Interviewer: A leucine on a loop, flanked by helices, marks this site on a protein-glutamate methylesterase from Bacteroidota. The target sequence is: MSAFTVIAIGSSAGGLEPLQNILSQLAHPFNAAIVLIHHIPKGNNSNLALILQRVTDIPVIKVVEDMKVEKGKIYALGIGKIMTVINGTLTLRDRSEEENINRGIDELFISLAKDIGHYAIGVILSGAGLDGLQGAMAIEDKQGLIIVQDPDTAQFGLMPGSLVANDHPDYVLSPKDIATKLLEKTALVNE

The starting design is a 64-residue minibinder with two helices: STQKEKENKYVYENIKIFDRRLDRLRKEKRRLKKSGFSDAAIKEAEDKMAYLKNIRKQFAGLLQ

How do they meet?

Designer: That leucine, the target's Leu130, lies against the binder's second helix, as do Leu158, Ser162 and Ala165. The first helix runs from the target loop around Ile101, past Gln134, to Asn166. Structures and outcomes alike are computed rather than measured, with each effect reflecting how a structure prediction model rates the interface.

Interviewer: What does Glu13Arg do in the first helix?

Designer: Predicted affinity falls. The binder's Glu13 hydrogen-bonds to the target's Gln134. A longer, positive side chain may fit poorly near the target's Arg103, but the model cannot place this variant reliably. The starting design remains the template, meaning the best design so far.

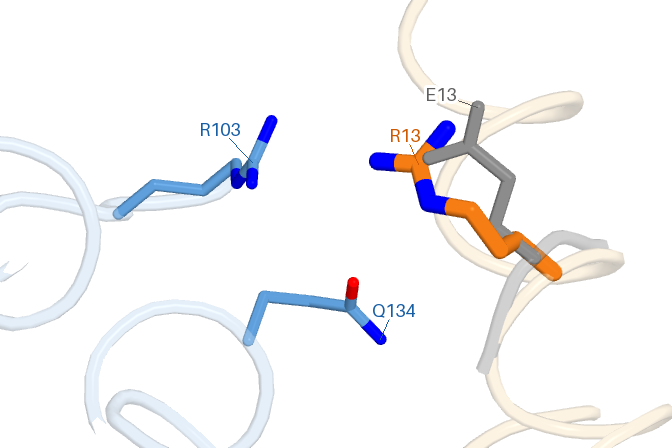
Glu13Arg beside target Arg103 and Gln134, with the old side chain gray, the new one orange and target residues blue. Each close-up shows one of several predicted models, with close polar atoms joined by dashes; the discussion ignores those that don't recur across predictions.

Interviewer: And Glu7His, earlier in that helix?

Designer: This variant is less likely to bind, by the model. Glu7 rests against the target loop from Glu99 to Ile101 and hydrogen-bonds to the backbone of Asn100 and Ile101. A histidine ring may not reproduce those bonds, though there is no dependable structure to check.

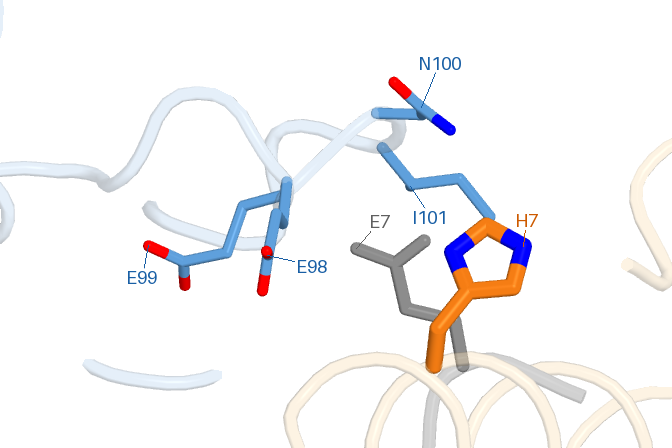
Glu7His at the target loop from Glu98 to Ile101.

Interviewer: What about Ile55Ser, in the second helix?

Designer: It is predicted to be harmless, and the template stays. Isoleucine touches the target's Leu158 and Ser162, while serine touches Leu130 and hydrogen-bonds to Ser162. That new bond may help offset the lost bulk and the hydrogen bonds that the binder's Glu13 and Tyr51 give up.

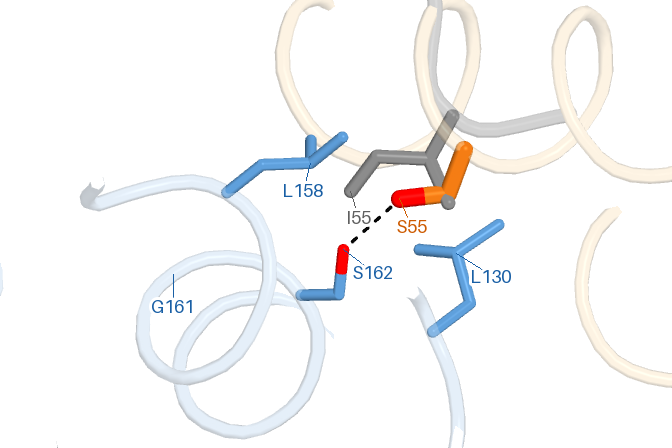
Ile55Ser among target Leu130, Leu158, Gly161 and Ser162.

Interviewer: How does Phe18Gly fare?

Designer: Predicted affinity falls steeply. The binder's Phe18 reaches from the first helix to the target's Leu133 and Asn166. Glycine removes that hydrophobic cover and tends to loosen helices. Either could matter, as the variant's placement is uncertain.

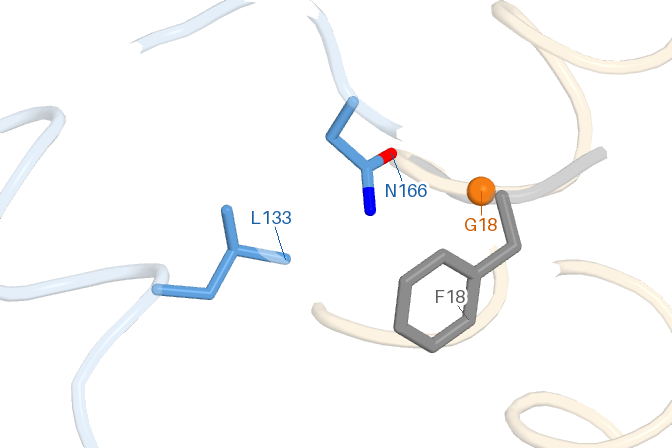
Phe18Gly opposite target Leu133 and Asn166.

Interviewer: And Asn14Ala + Phe18Tyr?

Designer: The pair is predicted to bind more weakly. Alanine removes the amide that lies against the target's Gln134, and tyrosine adds a polar hydroxyl to the ring beside Leu133. The model finds no convincing arrangement, and neither substitution can be blamed alone.

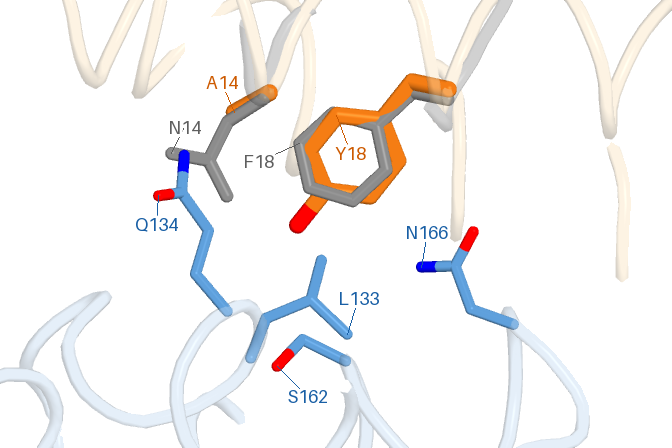
Asn14Ala + Phe18Tyr laid onto the template's pose, near target Leu133, Gln134, Ser162 and Asn166.

Interviewer: What happens with Phe59His, in the second helix?

Designer: Predicted affinity rises sharply, and this becomes the template. Histidine keeps phenylalanine's contact with the target's Leu130 and adds a hydrogen bond to Ser162. A compact, polar ring plausibly suits a spot between a hydrophobic side chain and a hydroxyl. Elsewhere, the binder's Asn14 gains a hydrogen bond to the target's Gln134, while the binder's Arg21 and Tyr51 lose theirs to the target backbone.

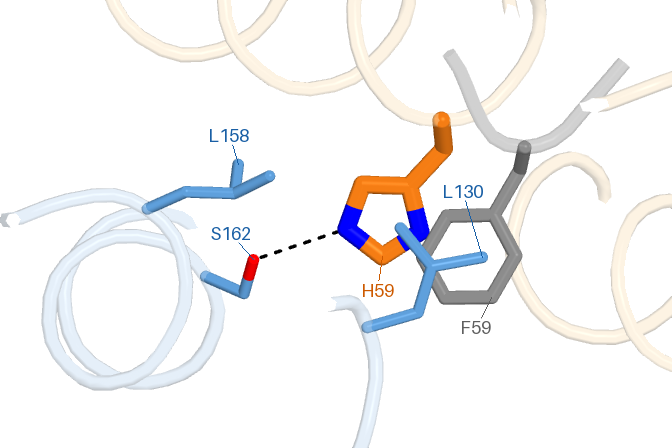
Phe59His among target Leu130, Leu158 and Ser162.

Interviewer: What about Phe37Gly + Leu52Val?

Designer: Together they are predicted to be helpful, and both carry forward. Position 37, in the binder's loop, has no lasting target contact either way. Valine at 52 touches the target's Ala165 as leucine does, and the binder's Ile17 now reaches the target's Asn166. These small shifts don't clearly explain the gain or assign the credit.

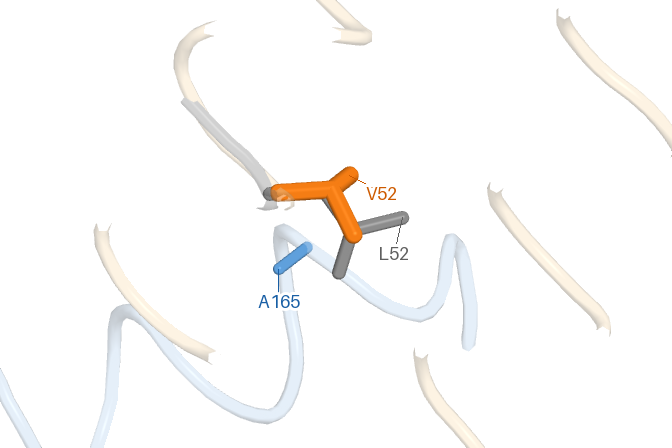
Leu52Val next to target Ala165.

Interviewer: And Val52Trp at that same position?

Designer: The model makes binding far less likely, so valine stays. It sits against the target's Ala165, where tryptophan's double ring probably lacks room. Leucine and valine both fit, which supports a size limit, but this variant has no trustworthy structure to confirm it.

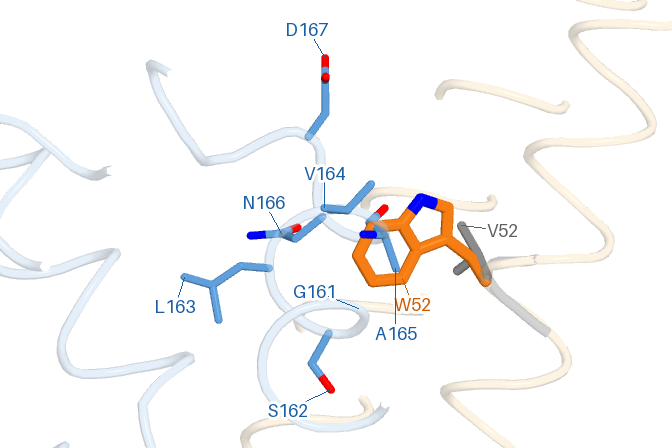
Val52Trp laid onto the template's pose, along target Gly161 to Asp167.

Interviewer: What does Glu7His + Glu13Ser do?

Designer: Predicted affinity holds steady, and the template is unchanged. His7 touches the target's Ile101 but loses the backbone hydrogen bonds, while Ser13 keeps the bond to the target's Gln134. Glu7His alone is predicted to harm the starting design, so either this template tolerates the loss better or the serine compensates.

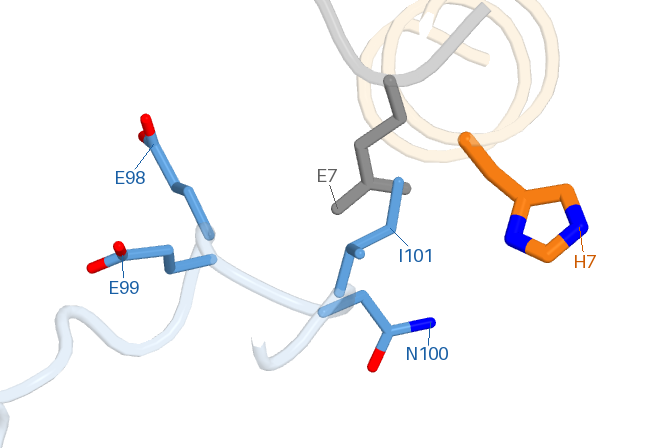
Glu7His facing target Glu98, Glu99, Asn100 and Ile101.

Interviewer: How about Gln58Arg + His59Phe?

Designer: That combination is predicted to be harmful. Arginine at 58 touches the target's Leu158, as glutamine does. Phenylalanine at 59 meets the target's Leu130 and Leu133 but cannot hydrogen-bond to Ser162. That loss is a likely cause, although the pair doesn't isolate it.

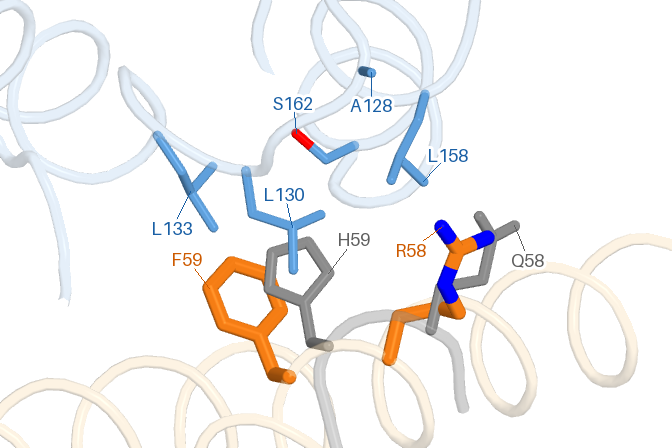
Gln58Arg + His59Phe near target Leu130, Leu133, Leu158 and Ser162.

Interviewer: And Leu62Phe, near the binder's C-terminus?

Designer: It is predicted to bind more tightly and becomes the template. In the previous template, leucine touches only the target's Leu130, whereas phenylalanine reaches both Leu130 and Leu158. The broader ring appears to bridge these leucines and cover more hydrophobic surface.

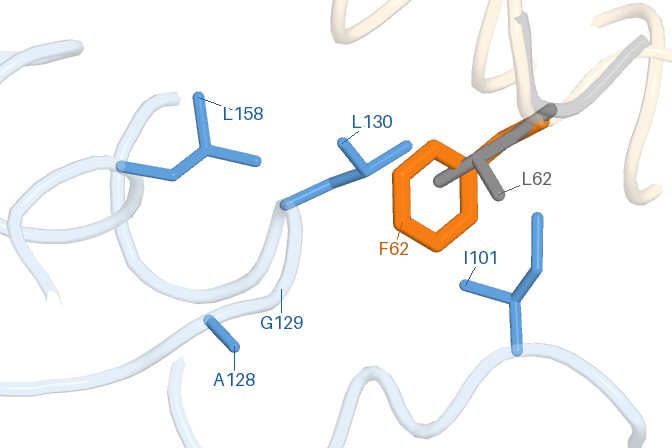
Leu62Phe with target Ile101, Leu130 and Leu158.

Interviewer: What comes of Arg21Lys + Ile55Val?

Designer: Binding is about as likely, by the model, and neither is kept. Lysine preserves the salt bridge to the target's Asp167 but loses the hydrogen bond to Ala165's backbone. Valine still touches the target's Ser162 and Ala165, though no longer Leu158 or Gly161. A new salt bridge from the binder's Lys48 to Asp167 may make up the difference.

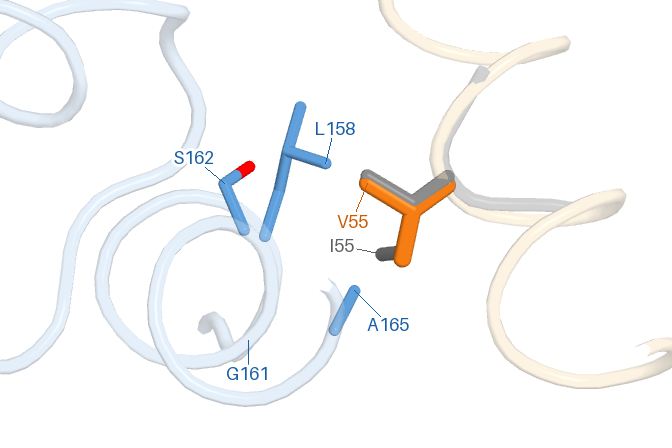
Ile55Val against target Leu158, Gly161, Ser162 and Ala165.

Interviewer: And Glu7Asp + Lys53Arg?

Designer: The prediction is essentially unchanged, so the template stands. The shorter Asp7 keeps a hydrogen bond to the backbone of the target's Asn100 and still touches Ile101, though without bonding to it. Binder position 53 has no consistent target contact with either side chain.

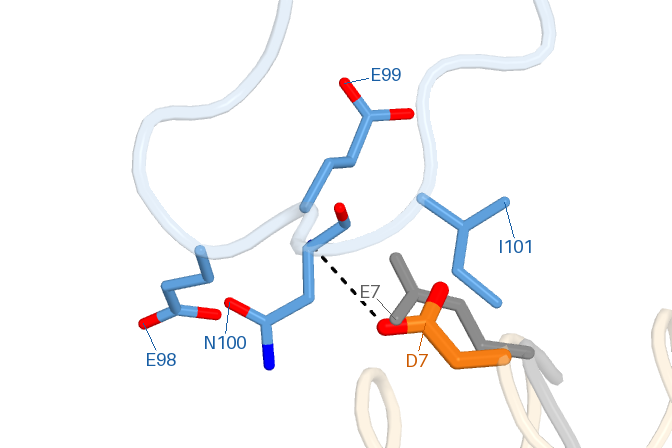
Glu7Asp beside the target loop from Glu98 to Ile101.

Interviewer: What about Ile17Leu + His59Tyr?

Designer: This variant is predicted to bind much more weakly. Leucine at 17 keeps the target's Met137 and trades Asn166 for Leu133. Tyrosine at 59 still touches the target's Leu130 and hydrogen-bonds to Ser162, and it also reaches Leu158. However, the binder's Glu13, Tyr51 and Ile55 lose contacts with the target's Gln134, Val164 and Ala165, respectively. The longer ring may nudge the helices out of place, but either substitution could be responsible.

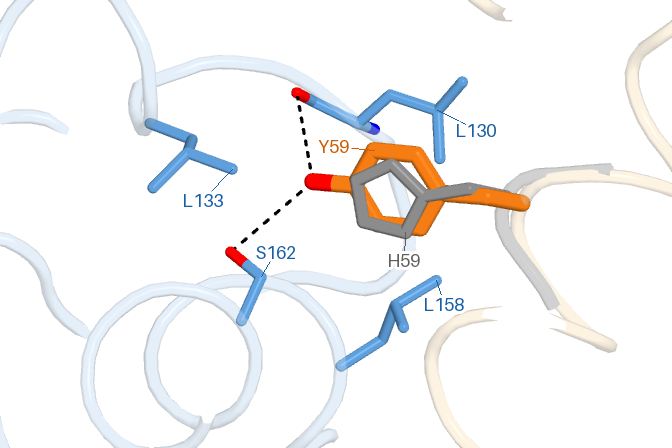
His59Tyr among target Leu130, Leu133, Leu158 and Ser162.

Interviewer: How does Glu7Asp do alone?

Designer: It is predicted to be harmless, with no gain to carry forward. Here aspartate touches the target's Ile101 without any of glutamate's backbone hydrogen bonds, which suggests this template depends little on them.

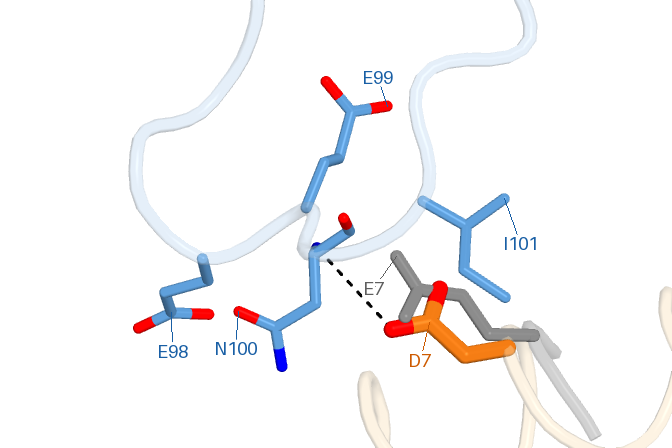
Glu7Asp near target Glu98, Glu99, Asn100 and Ile101.

Interviewer: And His59Phe alone?

Designer: Predicted affinity falls, so histidine stays. Phenylalanine touches the target's Leu130, Leu158 and Ser162, but the hydrogen bond to Ser162 disappears. The binder's Asn14 also loses its hold on the target's Leu133 and Gln134. Extra hydrophobic contact apparently cannot replace histidine's polar fit.

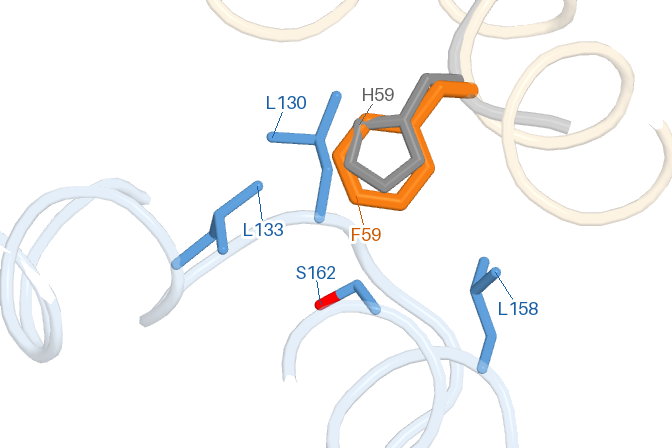
His59Phe facing target Leu130, Leu133, Leu158 and Ser162.

Interviewer: Which design ranks highest overall?

Designer: The one carrying Phe37Gly + Leu52Val + Phe59His + Leu62Phe. The model places it confidently and rates it far more likely to bind than the start. Its sequence is: STQKEKENKYVYENIKIFDRRLDRLRKEKRRLKKSGGSDAAIKEAEDKMAYVKNIRKQHAGFLQ

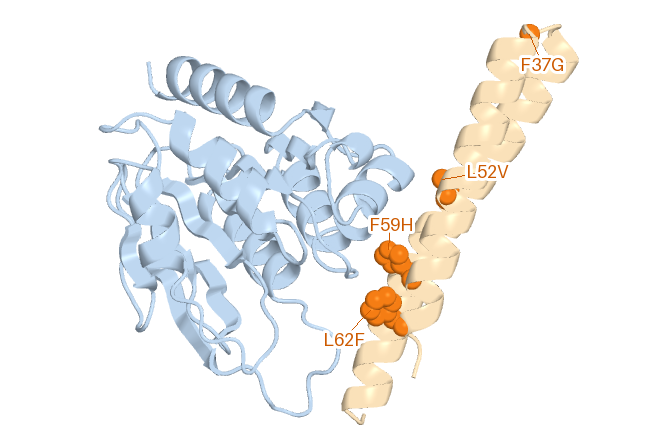
The whole final complex, with the target pale blue, the binder pale orange and side chains that differ from the start as orange spheres.

Interviewer: So what does this target want from a binder?

Designer: On the second helix, the predictions favor histidine at 59, touching the target's Leu130 while hydrogen-bonding to Ser162, and phenylalanine at 62, spanning the target's Leu130 and Leu158. They favor a modest aliphatic side chain at 52, against the target's Ala165. On the first helix, they support keeping phenylalanine at 18 by the target's Leu133, and hydrogen-bonding groups at 13 and 14 for its Gln134. Binder position 55 is more forgiving, as is 7 in the later templates.

They disfavor glycine at 18, tryptophan at 52, arginine at 13 and phenylalanine at 59, along with the pairs Asn14Ala + Phe18Tyr and Ile17Leu + His59Tyr. Overall, they favor covering the target's leucines while giving the neighboring serine a compact polar partner.